The target was a TonB family protein from Betaproteobacteria, possibly a single domain of it.

Target sequence: MLPAKAASGRLEPVTREAPMFPRDALAQGIDRGTVRARLSIDASGKVTDVEILEAQPRRVFDRAVRSALGRWTYPPGEASRTTVVEVAFQRD

Starting nanobody, numbered sequentially along the chain: QVQLQESGGGLVQAGESLRLSCAASGGTSSIKTMGWFRQAPGKEREFVASINLSRGVSYAMDFVKGRFTISRDNSKNTLYLQMNSLKPEDTAVYYCAAETPGYLRLSESDVDYWGQGTQVTVSS

Co-folded model of the target and the binder:
Amino acid sequence: MLPAKAASGRLEPVTREAPMFPRDALAQGIDRGTVRARLSIDASGKVTDVEILEAQPRRVFDRAVRSALGRWTYPPGEASRTTVVEVAFQRD
Amino acid sequence: QVQLQESGGGLVQAGESLRLSCAASGGTSSIKTMGWFRQAPGKEREFVASINLSRGVSYAMDFVKGRFTISRDNSKNTLYLQMNSLKPEDTAVYYCAAETPGYLRLSESDVDYWGQGTQVTVSS
């Protein structure tokens, strides 16, 4: 039971909370952006690093991405796994 | 009871585009995240893209990166998937999905509401 779930070969997050749209962006009238980030994941499934690879606009959404995605978890597995994610922000 | 109805599927040639729509109705106020899954013949259903409705933040899988864009209308009752540069590998039934938790990425086991699916077929 647990070992099979823990040994899943797919790199799908378990805890996967959405970032908050930054209040500073709203105050400045910035209503969209994208961030590409590389997540580093340890053997226990914890995200140990969030490296911003690209951001448009720069330094507007970075902290929101780091804060939320840094708390993501994955199933336990091999050490030193990485995955790249892209998050888009779209204010309505 | 929430109902999701997909449309926009069809037969296209590789390199062409399609836009899928998902109309949500029936007490939709509790839905926090909507998105798309797809299931190719003989494969498990897989997540494609999602958007958190209240936060306006979306996520898409790498295999569709740069080709598919998820969006919604201002009413938040219609979800879209713009699919560009389609490949035969994109051939699948595409399902609209919704969940009440406000996660960014949908998980199949957490989905509260499913559409019936719309077929997309990409010929070479």

All structures and binding effects described here were computed, and none was measured.

## Round 1: D110W

D110, in the binder's CDR3, formed a salt bridge with target R16. Once D110W was introduced, the nanobody became a much weaker predicted binder, and the starting design remained the current lead. The variant could not be placed reliably on the target. Tryptophan cannot supply a negative charge to pair with arginine, and its bulk may have added to the cost.

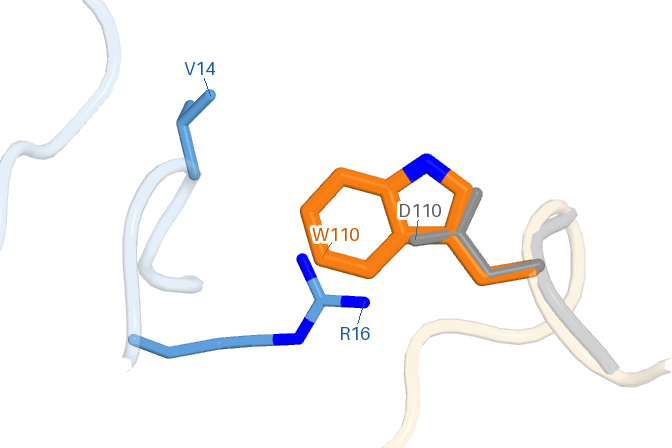
D110W near target V14 and R16, with the variant laid onto the earlier pose, the old side chain in gray, the new one in orange and target residues in blue. Dashes in these pictures mark polar contacts in a single prediction; only those that persist from model to model count as bonds in the text.

## Round 2: R55H

R55, in CDR2, donated a hydrogen bond to the backbone of target A18 and lay against M20. The call for R55H was that predicted binding fell sharply. No dependable binding arrangement emerged. Histidine is shorter than arginine and probably could not reach the same backbone carbonyl.

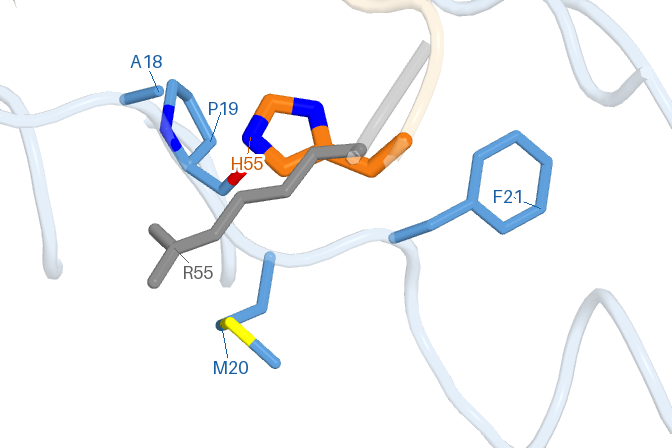
R55H laid onto the earlier pose, beside target A18, P19, M20 and F21.

## Round 3: S58D

S58, in CDR2, was hydrogen-bonded to target A88, backbone to backbone. S58D left the modelled hold on the target looser than that of the current lead, and the position of the variant was uncertain. Aspartate has the same backbone groups but is a poor strand former, so it may have unsettled the pairing.

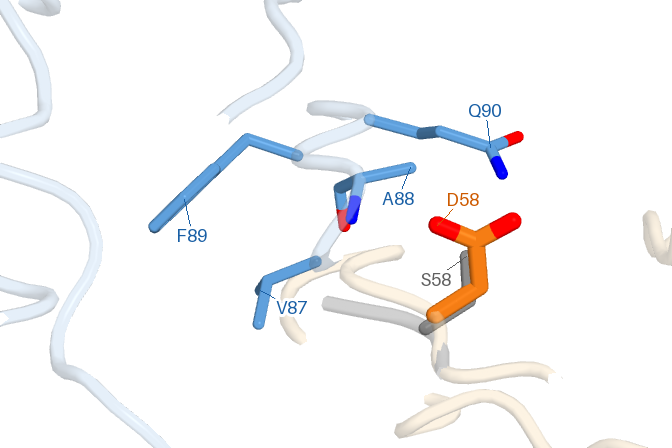
S58D laid onto the earlier pose, beside target V87, A88, F89 and Q90.

## Round 4: S107H

S107, in CDR3, only grazed target R16. With S107H introduced, the nanobody was predicted to bind more weakly, and the complex was poorly defined. So light a contact explained little, although a ring may have been too large for the space.

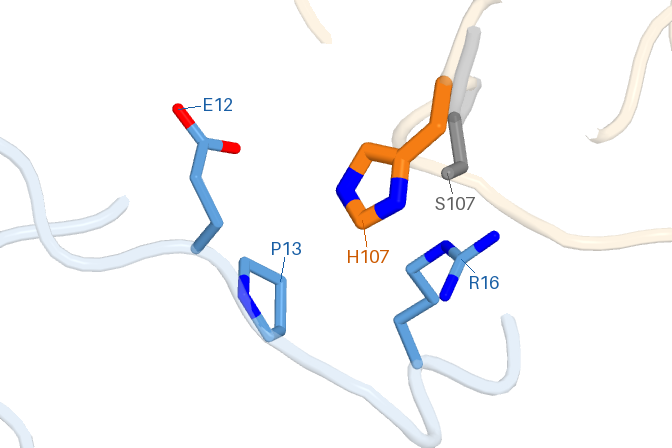
S107H with target E12, P13 and R16.

## Round 5: G56L

G56, in CDR2, shared a main-chain hydrogen bond with target Q90. For G56L, computed binding came out essentially flat, and the substitution was not kept. Leucine preserved that bond and added contact with target R91. The position apparently had room for a side chain, but this one brought no net benefit.

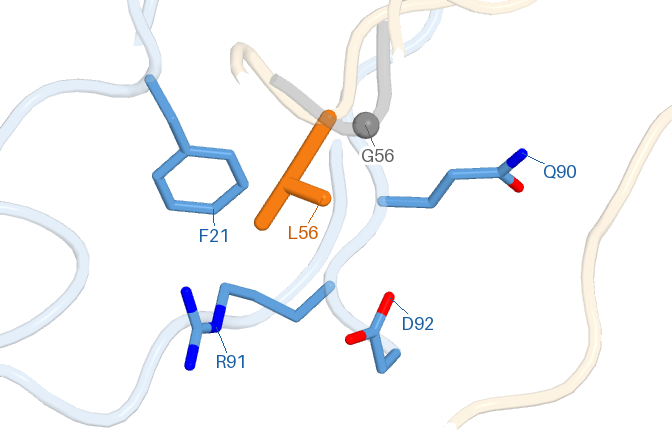
G56L with target F21, Q90, R91 and D92.

## Round 6: R55Y

The next substitution returned to binder R55, with its hydrogen bond to target A18 and its contact with M20. R55Y left the predicted hold far looser than the current lead's, with no trustworthy placement. Tyrosine, like histidine, can donate a hydrogen bond, but from a rigid ring. Both results suggested a need for the flexible reach of arginine, and perhaps its charge.

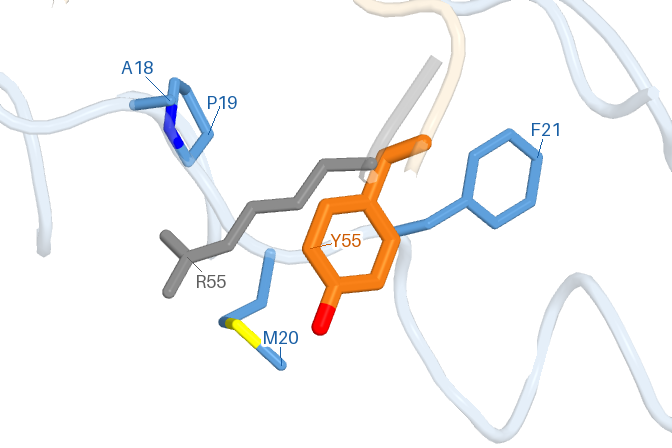
R55Y laid onto the earlier pose, beside target A18, P19, M20 and F21.

## Round 7: V57D

V57, in CDR2, rested against target P19 and F89. Once V57D was in place, the nanobody became a weaker binder in the model and did not settle into a clear position. A carboxylate against these nonpolar rings would give up water without gaining a partner, which likely accounted for the loss.

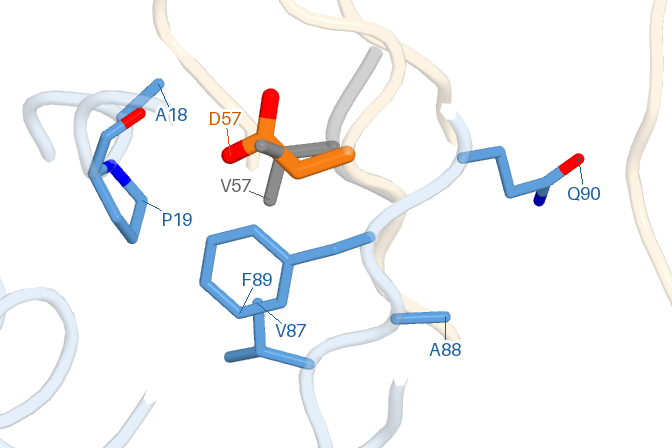
V57D laid onto the earlier pose, beside target A18, P19 and V87 through Q90.

## Round 8: S107F

Binder S107, at the edge of target R16, was changed again. The prediction for S107F was that binding went down. The complex again could not be modelled with assurance. A polar ring and a nonpolar ring had now fared alike, pointing to a preference for small size or for the serine hydroxyl.

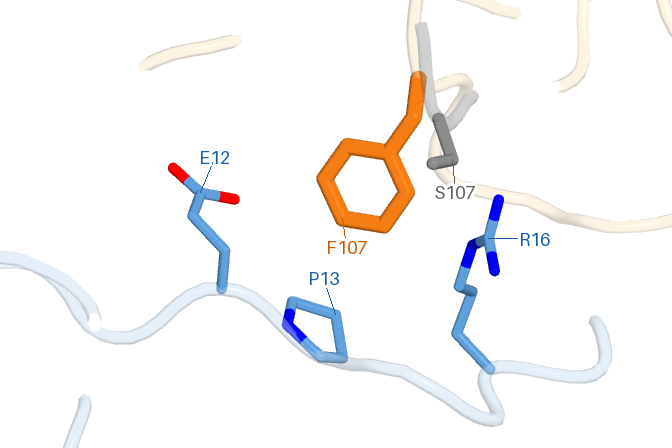
S107F with target E12, P13 and R16.

## Round 9: Y59F

Y59, in CDR2, sat against target W72 and V85. Y59F left the computed hold much tighter, and the variant became the current lead. Phenylalanine kept both partners. Elsewhere, binder D62 gained contact with target V84, while binder L104 lost touch with target V87. The substitution removed only a hydroxyl, which had probably been ill suited to this hydrophobic patch.

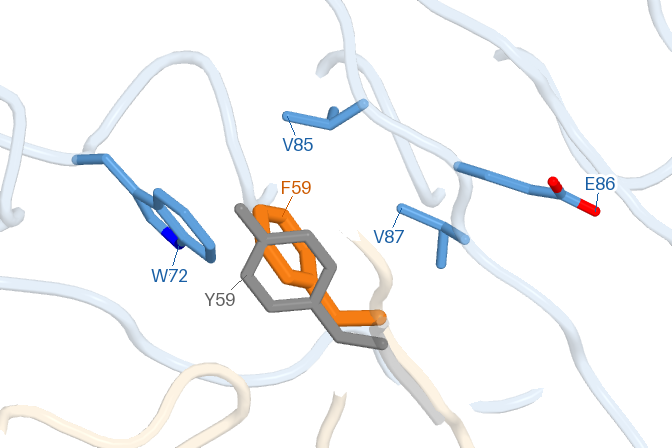
Y59F with target W72, V85, E86 and V87.

## Round 10: V57F

In the lead carrying Y59F, binder V57 still lay against target P19 and F89. After V57F was introduced, the nanobody was expected to bind far more weakly, and no convincing arrangement was found. Phenylalanine is nonpolar but probably overfilled the site. Together with V57D, this suggested that the position needed both hydrophobicity and compactness.

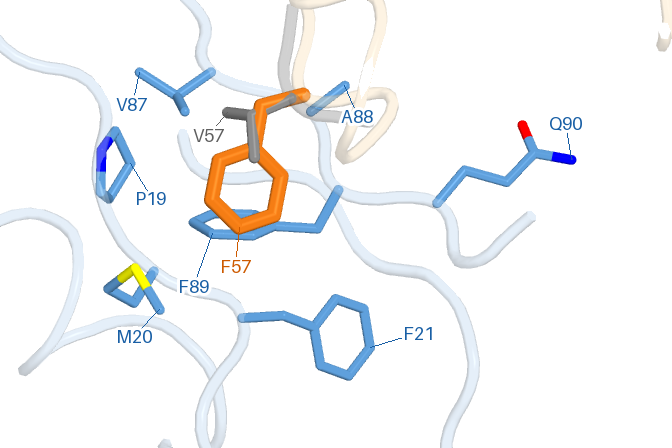
V57F laid onto the earlier pose, beside target P19 through F21 and V87 through Q90.

## Round 11: R105K

R105, in CDR3, formed a salt bridge with target E12, touched E12, P13 and W72, and made a backbone hydrogen bond to R16. The call for R105K was a steep drop in predicted binding. Lysine retained the salt bridge, the backbone bond and the P13 contact, but no longer met W72. Binder E108 also lost its backbone hydrogen bond to target E12. Charge alone seemed insufficient, perhaps because the broad guanidinium group of arginine offers a packing surface that lysine lacks.

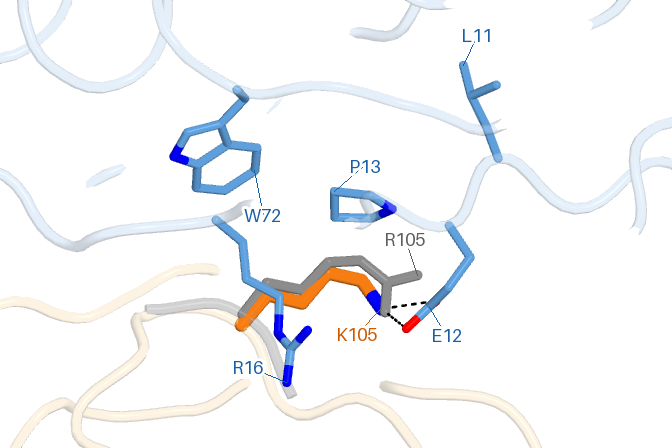
R105K with target L11, E12, P13, R16 and W72.

## Round 12: G56Y

Binder G56 had only its main-chain bond to target Q90. G56Y left the modelled hold tighter, and this variant, which also carried Y59F, became the current lead. Tyrosine kept the bond and leaned against target R91. Leucine had made the same contacts without benefit, so contacts alone did not explain the gain. An aromatic face may suit arginine better, although the two substitutions were made in different leads.

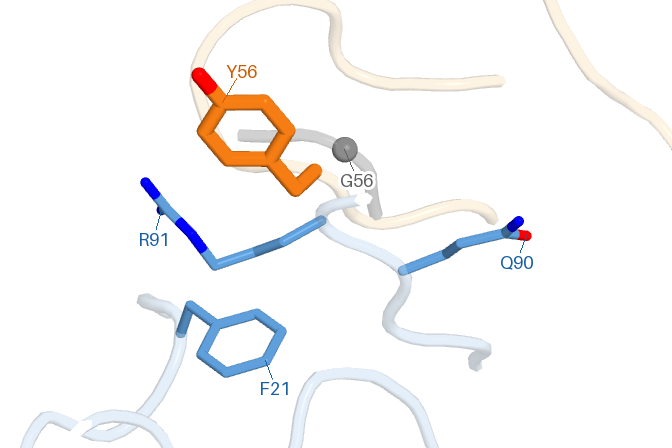
G56Y with target F21, Q90 and R91.

## Round 13: Y103K

Y103, in CDR3, lay along target R16 and E17. Once Y103K was introduced, the nanobody became a far weaker binder by prediction. Lysine found no lasting partner, and the binder shifted. Binder E99 and L104 lost their bonds to target R16, and binder F59 left target V85. Framework residues made new contacts, with F47 meeting target R16 and E46 pairing with target R10, but binder R38 also came near the like charge of R10. The tyrosine ring had probably helped seat CDR3, and a positive charge beside R16 was a poor replacement.

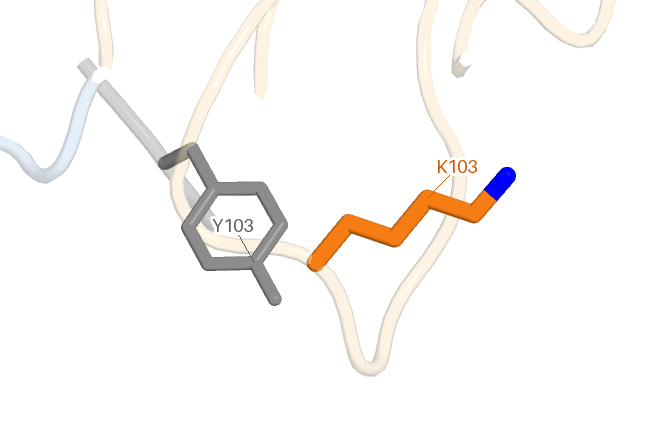
Y103K, with the old binder laid onto the new pose and no target residue near enough to be drawn.

## Round 14: F59I

Binder F59 was in contact with target W72 and V85. For F59I, predicted binding went up strongly, and the variant became the current lead, with G56Y retained. Isoleucine kept both contacts and also reached target V87, while binder M61 gained contact with V85. The patch did not seem to require an aromatic ring. A branched, strand-favoring side chain probably fitted better among the valines.

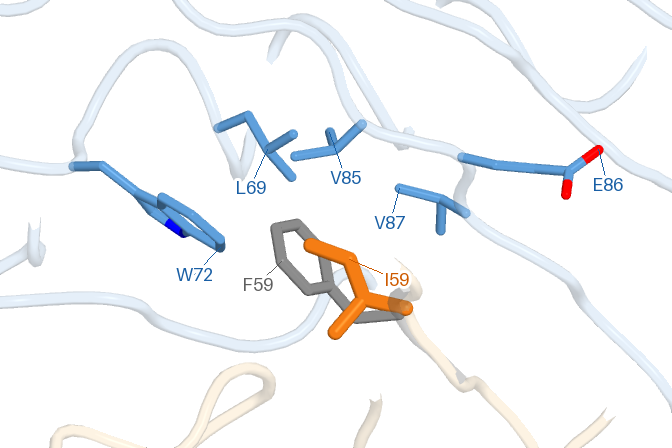
F59I with target L69, W72, V85, E86 and V87.

## Round 15: E99D

E99, in CDR3, formed a salt bridge with target R16. E99D left the expected hold looser than that of the current lead. Aspartate made no persistent contact with the target. It carries the same charge but is shorter by a methylene group, which apparently put R16 out of reach.

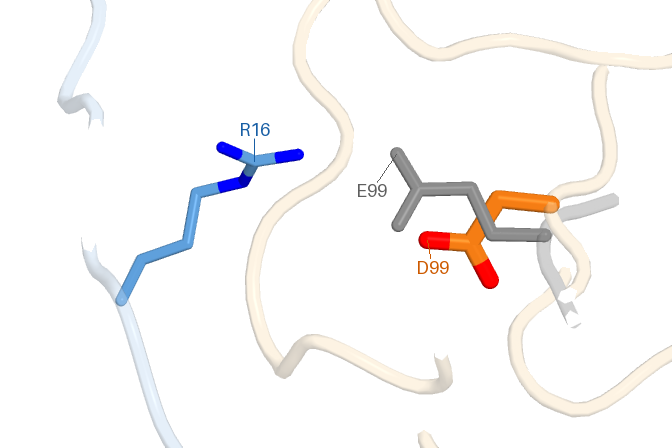
E99D with target R16.

## Round 16: L104F

L104, in CDR3, was hydrogen-bonded to target R16 through both backbones and nestled against A18 and W72. With L104F introduced, the nanobody became a much weaker binder in the calculation. The backbone bond and the A18 contact survived, but the ring met target P19 and V87 instead of W72. The new contacts evidently did not compensate, suggesting that leucine better matched the shape of the site.

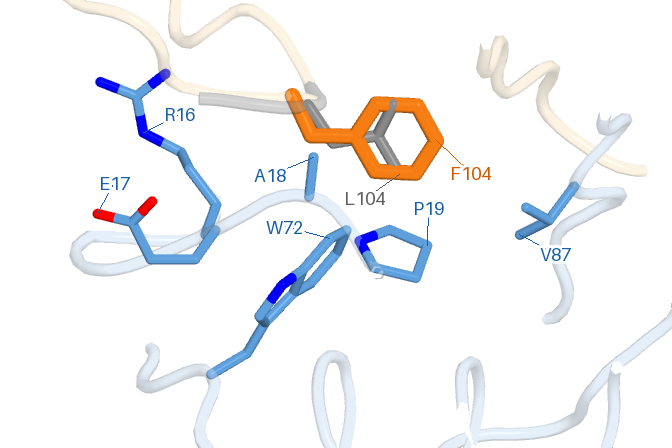
L104F with target R16 through P19, W72 and V87.

## Round 17: L106K

L106, in CDR3, only brushed target R16. The call for L106K was that computed binding fell heavily, so the current lead stood. Lysine made faint contact with target V14 and T15, and the binder moved. Binder Y103 left target R16 and E17, and binder I59 traded target V85 for A18. Binder F47 reached target R16, and binder R55 paired with target E17. The original light contact did not explain so large an effect. Leucine may have supported the shape of the loop, or the new charge may have been unwelcome near R16.

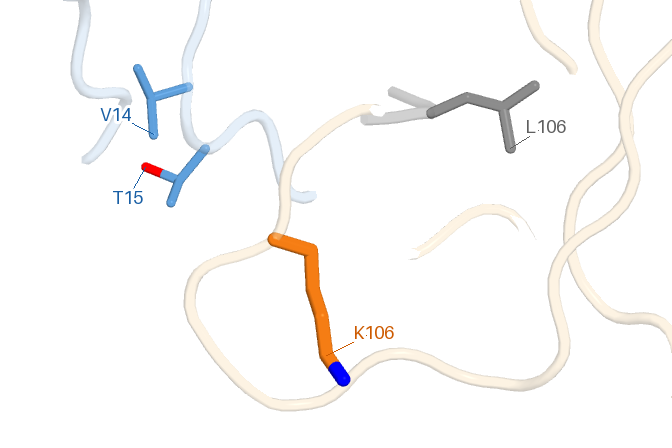
L106K near target V14 and T15, with the old binder laid onto the new pose.

## The final design

The best design carried G56Y/Y59I, the latter reached by way of phenylalanine. It was predicted to bind far better than the starting nanobody, with a confidently modelled interface.

Final sequence: QVQLQESGGGLVQAGESLRLSCAASGGTSSIKTMGWFRQAPGKEREFVASINLSRYVSIAMDFVKGRFTISRDNSKNTLYLQMNSLKPEDTAVYYCAAETPGYLRLSESDVDYWGQGTQVTVSS

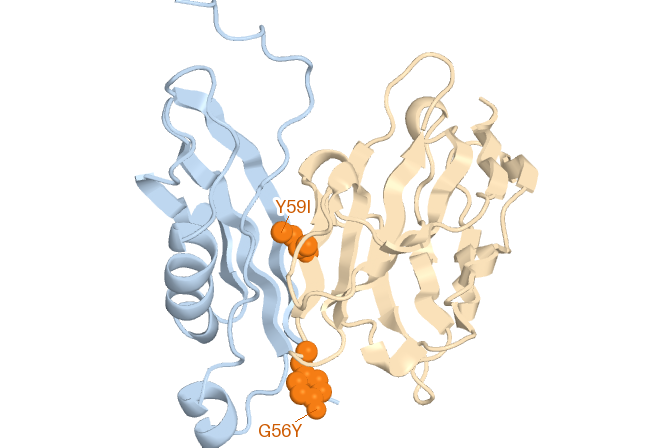
The whole final complex, with the target in pale blue, the binder in pale orange and the side chains that differ from the start as orange spheres.

## What the target wants

The predictions favored a binder that paired with the edge of the target's strand, with binder Y56, S58, A60 and D62 bonding to the backbones of target Q90, A88, E86 and V84. Along this stretch they favored a branched hydrophobic residue at 59 for target W72, V85 and V87, a compact nonpolar one at 57, and tyrosine at 56 beside target R91. Arginine was preferred at binder 55, reaching the backbone of target A18.

Target R16 was the other focus. The predictions favored glutamate at binder 99 and aspartate at 110 to pair with it, tyrosine at 103 alongside it, leucine at 104 and 106, and serine at 107. Binder 105 was better as arginine, touching target E12, P13 and W72. In the final model, binder E44 and E108 also paired with target R10, and binder D62 with target R36, although these positions were never varied.

At the binder's positions, the predictions argued against rings at 55, 57, 104, 107 and 110, aspartate at 57 or 58, lysine at 103 or 106, and the tyrosine hydroxyl at 59. Even substitutions that preserved charge were disfavored at 99 and 105, where length and shape appeared to matter as well.